A nanobody against a YD repeat-containing protein

The surface this nanobody covered, on a YD repeat-containing protein from Eubacteriales, had two characters. Its strands offered aromatic and other greasy side chains, while the helix and loops alongside were rich in lysine and arginine. Every structure here was modeled, and every verdict on binding was a prediction drawn from those models, never a measurement.

The target sequence: MKLIGYREANFRPDNGKGEEIKGYMIYLGNEIDPRRGGGMEAERQYLTQSKIDREGISLPELCGKDVNVYYNRYGKIASIRPMDD

The starting nanobody: QVQLVESGGGLVQAGGSLRLSCAASGYTFDNTFMGWYRQAPGKERELVAGIFDDGDDTYYADSVKGRFTISRDNAKNTVYLQMNSLKPEDTAVYYCAATELDYYYTSYWGQGTQVTVSS

Backbone model:
Amino acid sequence: MKLIGYREANFRPDNGKGEEIKGYMIYLGNEIDPRRGGGMEAERQYLTQSKIDREGISLPELCGKDVNVYYNRYGKIASIRPMDD
Amino acid sequence: QVQLVESGGGLVQAGGSLRLSCAASGYTFDNTFMGWYRQAPGKERELVAGIFDDGDDTYYADSVKGRFTISRDNAKNTVYLQMNSLKPEDTAVYYCAATELDYYYTSYWGQGTQVTVSS
Repeated sequence: MKLIGYREANFRPDNGKGEEIKGYMIYLGNEIDPRRGGGMEAERQYLTQSKIDREGISLPELCGKDVNVYYNRYGKIASIRPMDD
Repeated sequence: QVQLVESGGGLVQAGGSLRLSCAASGYTFDNTFMGWYRQAPGKERELVAGIFDDGDDTYYADSVKGRFTISRDNAKNTVYLQMNSLKPEDTAVYYCAATELDYYYTSYWGQGTQVTVSS
């Protein structure tokens, strides 16, 4: 799986009231089986800044590279790490 | 059509507990922030608790930390707010809202449910 891109995605849930929630929208790609199609399947997920900090994720360092993605029981990203070997 | 329906409000004595539910229809929770908000008479609406679609990342206002717990059941498209150790200052109309995590952060709101905490 490749990290295609990421963008800053900060928002205030009640139209600017209260604290700003900080995070990133990230974009991931999986190769499609060339026997059934071509190119990559793309998905996007929101990662909070809190999760990024807690998990030690470096989006700038990982961008454009193959990564290992770890999922929680809801099928959402728990962590992303560099692909080793 | 997106619809959010709150339930579980009511009258409770101080120190008591209530559990609010927010059932969603016509909408999935993917890439969504689900929030509980409250508005007391003469006050601005405030975000009380929120949960992201990963089920792990949550937000709590300082005034409710340690007393309120937000959770979600994606199979039921439902978000819950467990409210413990209720205080008279928790009296408000509680609203459930869904915010899309896209470029526009469009929000969809429920009708609200009254929570009244008596001394």

Numbering runs sequentially along each chain, without an antibody scheme. At the start, the binder's Phe33, Phe52, Leu101 and Tyr105 gathered around the target's Phe11, and its CDR2 aspartates reached the target's Lys51, Arg54 and Lys76. Each design added swaps to the best binder so far, the working design, and was compared with it. Swaps came in groups, so my explanations are inferences.

We begin with asparagine 31 to aspartate, phenylalanine 52 to proline and tyrosine 105 to phenylalanine. What these did to predicted binding was weaken it. Phe105 in CDR3 added the target's Tyr46, and Asp31 in CDR1 paired with the target's Lys76, though neighboring Asp30 lost that salt bridge. In CDR2, compact Pro52 kept the target's Thr48 but gave up Phe11, Ile21 and Tyr46, a plausible cost.

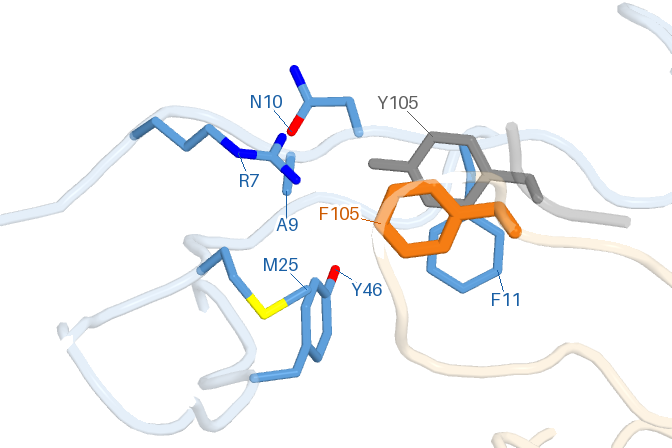
Tyrosine 105 to phenylalanine, with the old side chain in gray, the new in orange and the target's residues, including Ala9, Phe11 and Tyr46, in blue. The close-ups each come from a single predicted structure, whose polar contacts are dashed; the description keeps to bonds found in a majority of the models.

Next came phenylalanine 52 to tyrosine, aspartate 54 to tyrosine and glycine 55 to leucine. Per the model, they probably lowered affinity. No reliable pose emerged, so I can only note that they added bulk to CDR2 and removed the acid that had paired with the target's Lys51.

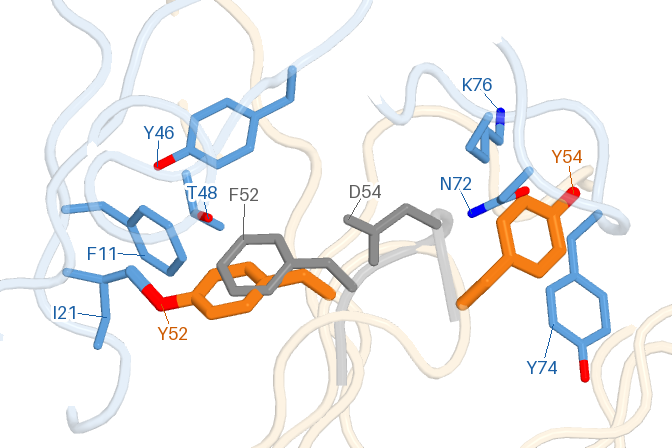
Phenylalanine 52 and aspartate 54, each to tyrosine, with the target's Tyr46, Thr48 and Lys76.

With phenylalanine 33 to glutamate, aspartate 57 to asparagine and tyrosine 103 to glutamine, the binder was predicted to hold on far less firmly. Its placement was uncertain. Phe33 had lain against the target's Phe11, Pro13 and Ile21, presumably poor company for a charge. Also gone were the acid that had met the target's Arg54 and the ring beside its Arg7.

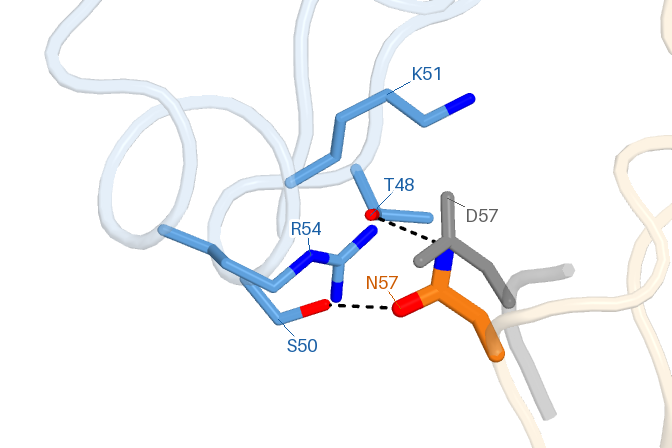
Aspartate 57 to asparagine, with the target's Thr48, Lys51 and Arg54.

Then we had phenylalanine 52 to asparagine, aspartate 54 to tryptophan and tyrosine 105 to glutamine. This variant seemed, in the model, to bind far less strongly than the working design. Again the pose was unresolved, but trading rings near the target's Phe11 for polar amides, and an acid for bulk, may have mismatched both kinds of surface.

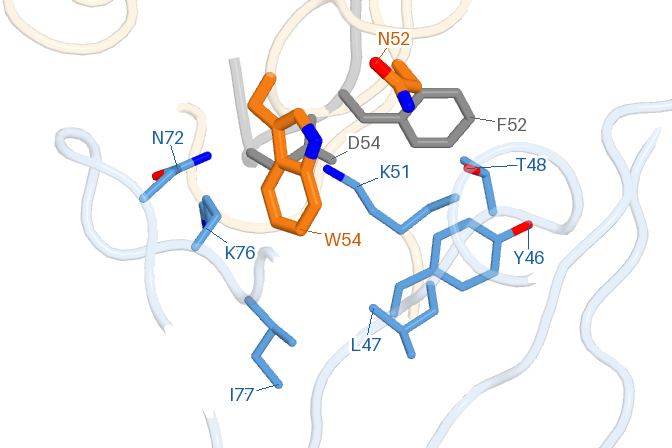
Aspartate 54 to tryptophan and phenylalanine 52 to asparagine, with the target's Tyr46, Lys51 and Lys76.

In the presence of phenylalanine 52 to glutamine, glycine 55 to tryptophan and aspartate 57 to glutamine, predicted binding appeared about the same. Gln52 retained only the target's Thr48, and Gln57 traded its old partners for a hydrogen bond to the target's Ser50. Perhaps in compensation, Trp55 leaned on the target's Tyr74 and Asp56 took over the salt bridge to Arg54. The working design stayed.

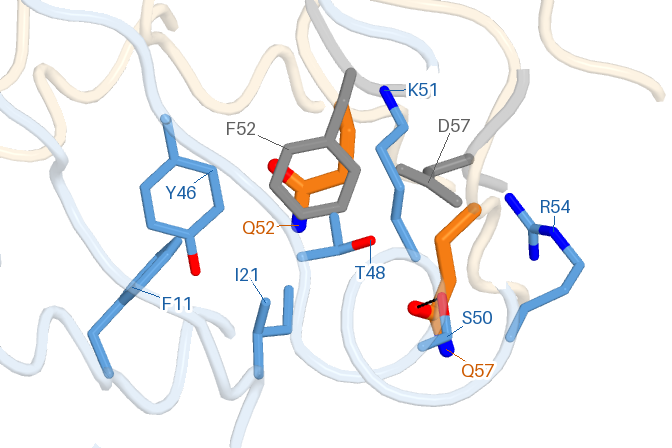
Phenylalanine 52 and aspartate 57, each to glutamine, with the target's Thr48, Ser50 and Arg54.

What phenylalanine 52 to leucine, aspartate 102 to glycine and tyrosine 105 to isoleucine did to modeled binding was leave it roughly as it was. Leu52 touched only the target's Tyr46, Ile105 found no lasting partner, and the backbone of Gly102 hydrogen-bonded to the target's Arg7. The contacts hardly explain why the losses cost so little. Nothing was carried forward.

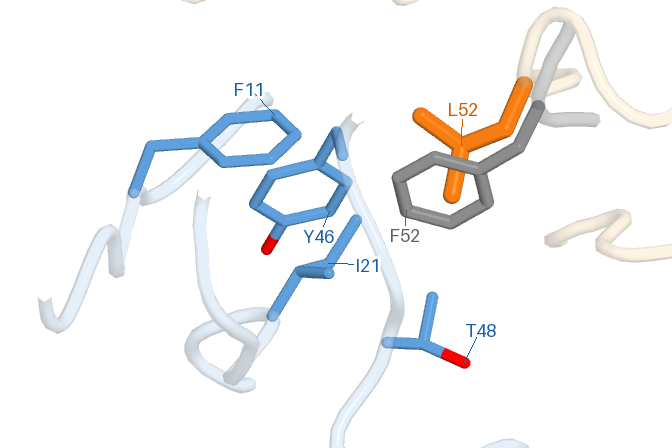
Phenylalanine 52 to leucine, with the target's Phe11, Ile21, Tyr46 and Thr48.

Per the model, phenylalanine 52 to methionine, glycine 55 to aspartate and aspartate 56 to glutamate probably boosted affinity. Flexible Met52 kept the target's Tyr46 and Thr48, though not Phe11 or Ile21. Asp55 hydrogen-bonded to the target's Tyr74, which glycine had only grazed, and Glu56 exchanged a hydrogen bond to Asn72 for a salt bridge to the target's Arg54. Extra acidity plausibly suited this basic rim. This became the working design.

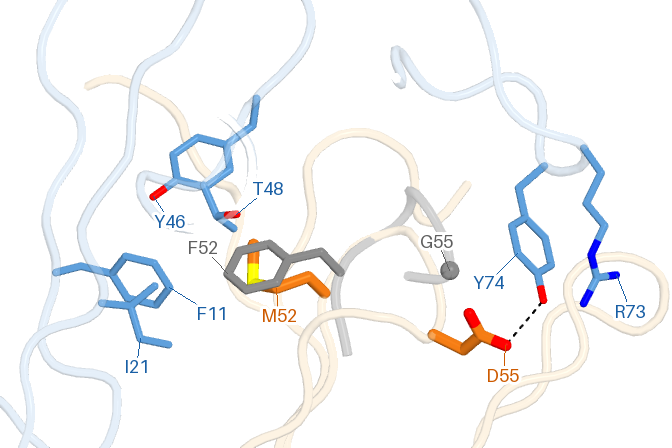
Phenylalanine 52 to methionine and glycine 55 to aspartate, with the target's Tyr46, Thr48 and Tyr74.

With asparagine 31 to tyrosine, tyrosine 59 to arginine, leucine 101 to phenylalanine and aspartate 102 to arginine, the modeled binder held on much less firmly. In the working design, Asn31 hydrogen-bonded to the target's backbone at Arg44 and Tyr46, whereas Tyr31 made no stable contact. Arg102 brought positive charge close to the target's Arg44. These changes may have outweighed Arg59's salt bridge to the target's Glu19 and Phe101's added contact with its Ala9.

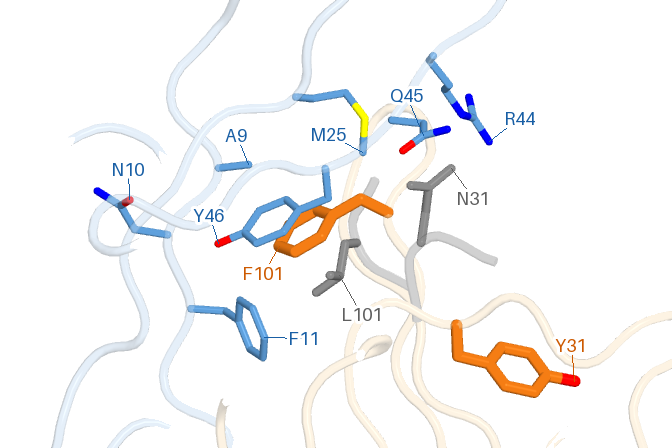
Leucine 101 to phenylalanine and asparagine 31 to tyrosine, with the target's Phe11, Arg44 and Tyr46.

Now take glutamate 56 to serine, aspartate 102 to tyrosine and tyrosine 103 to tryptophan. It seemed from the prediction that this variant bound far less strongly. Short, neutral Ser56 lost the salt bridge to the target's Arg54. Tyr102 rested on the target's Arg44, and Trp103 simply kept its Arg7. Removing acids near a basic surface may have been the trouble.

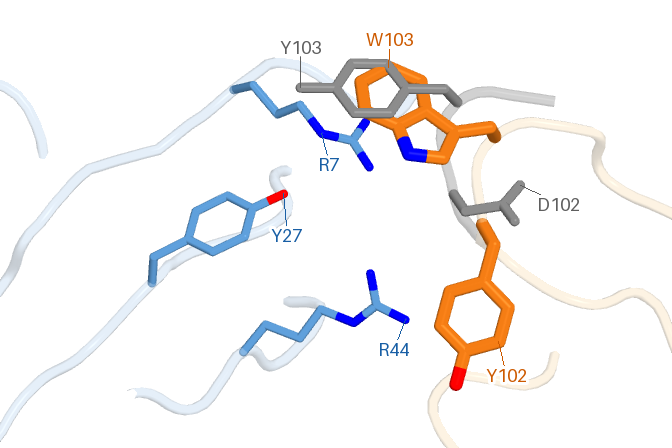
Aspartate 102 to tyrosine and tyrosine 103 to tryptophan, with the target's Arg7 and Arg44.

In the presence of threonine 32 to serine, aspartate 55 to glycine, threonine 99 to isoleucine and tyrosine 105 to phenylalanine, computed binding appeared enhanced. In CDR3, Ile99 met the target's Phe11 and Pro13, where threonine had by now lost steady contact. Phe105 gave up a hydrogen bond to the target's Asn10 backbone but spread across Ala9, Asn10, Phe11, Met25 and Tyr46. Position 32 stayed off the interface, and Gly55 largely released the target's Tyr74. Better hydrophobic coverage was the likely gain, and all four swaps entered the working design.

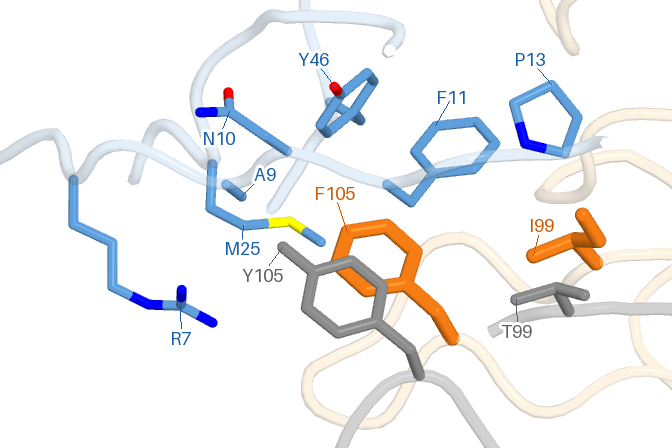
Tyrosine 105 to phenylalanine and threonine 99 to isoleucine, with the target's Phe11, Pro13, Met25 and Tyr46.

What phenylalanine 33 to leucine, methionine 34 to leucine, methionine 52 to phenylalanine and isoleucine 99 to glutamine did to predicted binding was weaken it sharply. Leu33 and Gln99 both kept the target's Phe11 but lost its Pro13, and Leu33 also lost Ile21. Phe52 picked up Ile21, while position 34 stayed out of contact. Thinner coverage around the target's Pro13 may have mattered.

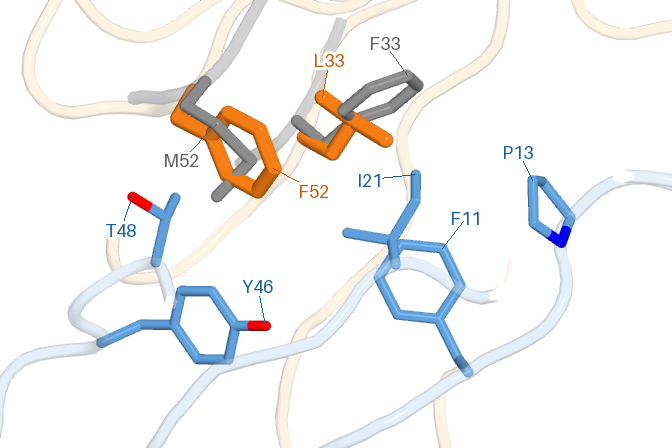
Methionine 52 to phenylalanine and phenylalanine 33 to leucine, with the target's Phe11, Pro13 and Ile21.

Per the model, methionine 52 to phenylalanine, glutamate 56 to aspartate and phenylalanine 105 to tyrosine probably reduced affinity. Phe52 regained the target's Phe11 and Ile21. But Asp56 kept only the hydrogen bond to the target's Asn72, dropping the salt bridges that Glu56 now made with Lys51 and Arg54. Tyr105 retreated to the target's Phe11 and Asn10 backbone. Either loss could have contributed.

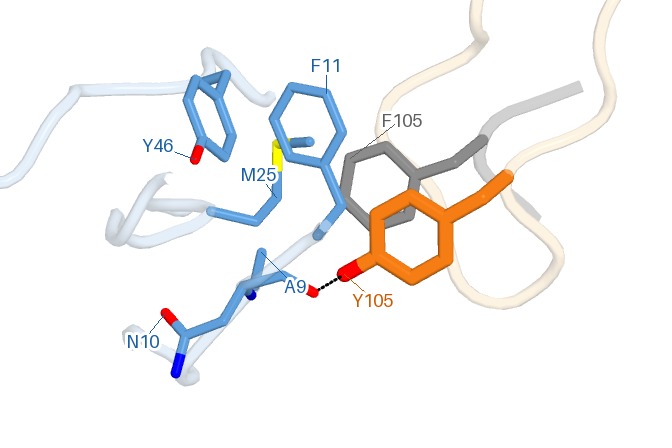
Phenylalanine 105 to tyrosine, with the target's Asn10, Phe11, Met25 and Tyr46.

With aspartate 53 to tryptophan, glutamate 56 to threonine, aspartate 102 to glutamate and phenylalanine 105 to tryptophan, the predicted grip was far looser. Trp105 preserved most of the old contacts, and the backbone of Glu102 hydrogen-bonded to the target's Arg44. However, Trp53 could touch the target's Lys76 without pairing with its charge, and Thr56 scarcely reached its Lys51 or Arg54. I suspect the lost salt bridges.

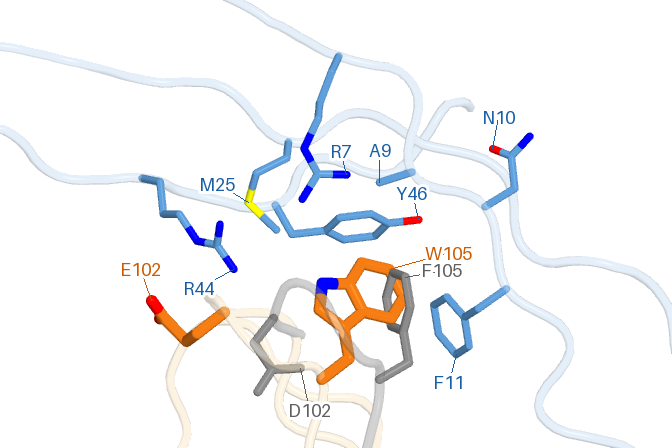
Phenylalanine 105 to tryptophan and aspartate 102 to glutamate, with the target's Phe11, Arg44 and Tyr46.

Consider leucine 101 to valine, tyrosine 103 to phenylalanine and phenylalanine 105 to valine. In the model, this variant seemed to bind much less strongly. Val101 and Phe103 kept their partners, but Val105 reached only the target's Phe11. Valine is hydrophobic, yet was probably too small to cover the stretch from the target's Ala9 to Tyr46.

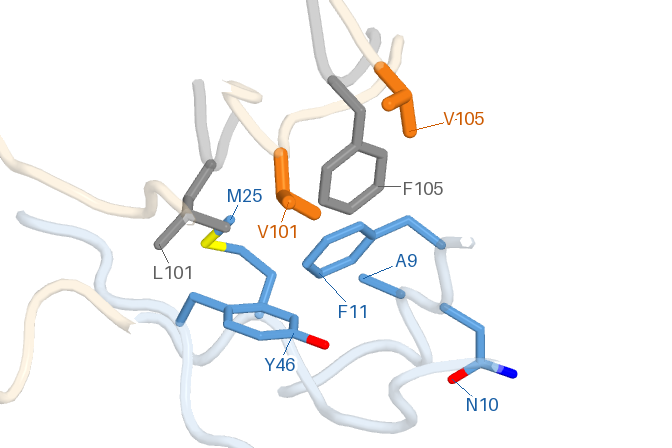
Phenylalanine 105 and leucine 101, each to valine, with the target's Ala9, Phe11 and Tyr46.

In the presence of methionine 52 to tyrosine, aspartate 54 to glutamate and phenylalanine 105 to tyrosine, modeled binding appeared greatly diminished. Tyr52 added a hydrogen bond to the target's Tyr46 backbone, but Tyr105 touched only its Phe11. Glu54 left the target's Lys51, Asn72 and Lys76 for Tyr74, and the binder's Asp53 and Asp57 lost their salt bridges too. That suggested length mattered at position 54 as well as charge.

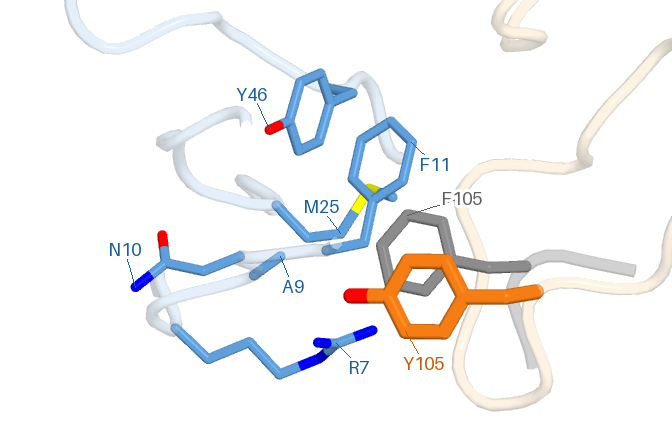
Phenylalanine 105 to tyrosine, with the target's Ala9, Phe11, Met25 and Tyr46.

What glutamate 56 to aspartate, aspartate 57 to glutamate and threonine 106 to arginine did to predicted binding was strengthen it. Asp56 left its old partners for a salt bridge to the target's Arg73. The longer Glu57 kept the hydrogen bond to the target's Thr48, lay against Thr48 and Lys51, and paired with Lys51 in place of Arg54. Position 106 made no lasting contact before or after. Asp56 had appeared in a weaker design earlier, so its value may have depended on its neighbor. All three swaps were kept.

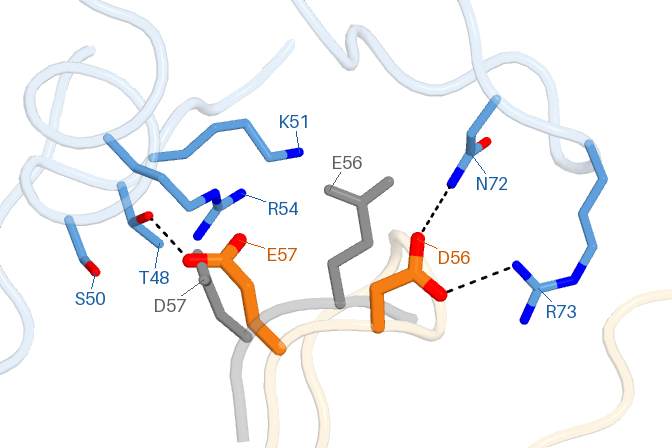
Aspartate 57 to glutamate and glutamate 56 to aspartate, with the target's Thr48, Lys51, Arg54 and Arg73.

That design was the best overall, with a confidently modeled interface and predicted binding far stronger than at the start. It differed from the start by Ser32, Met52, Glu57, Ile99, Phe105 and Arg106.

The final nanobody: QVQLVESGGGLVQAGGSLRLSCAASGYTFDNSFMGWYRQAPGKERELVAGIMDDGDETYYADSVKGRFTISRDNAKNTVYLQMNSLKPEDTAVYYCAAIELDYYFRSYWGQGTQVTVSS

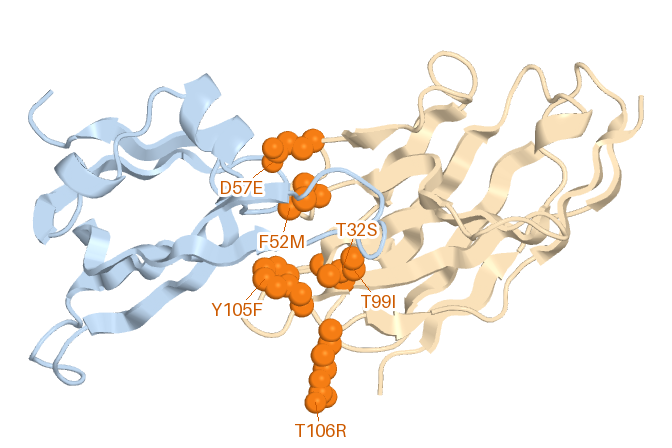
The final complex, with the target in pale blue, the binder in pale orange and side chains that differ from the start as orange spheres.

So what did this target want, remembering that no swap was tested alone? Around its Phe11, Pro13 and Tyr46, the predictions favored broad hydrophobic coverage from the binder's Phe33, Ile99, Leu101 and Phe105. Binder position 52 was more forgiving, with methionine serving well against the target's Tyr46 and Thr48, while Tyr103 stayed beside the target's Arg7.

Toward the target's Lys76, Lys51 and Arg73, the predictions favored acids of suitable reach: aspartate at binder positions 53, 54 and 56, and glutamate at 57. They generally disfavored neutralizing 53, 54 or 56, lengthening 54, shrinking or adding polarity to 33, 99 or 105, and bringing positive charge near the target's Arg44.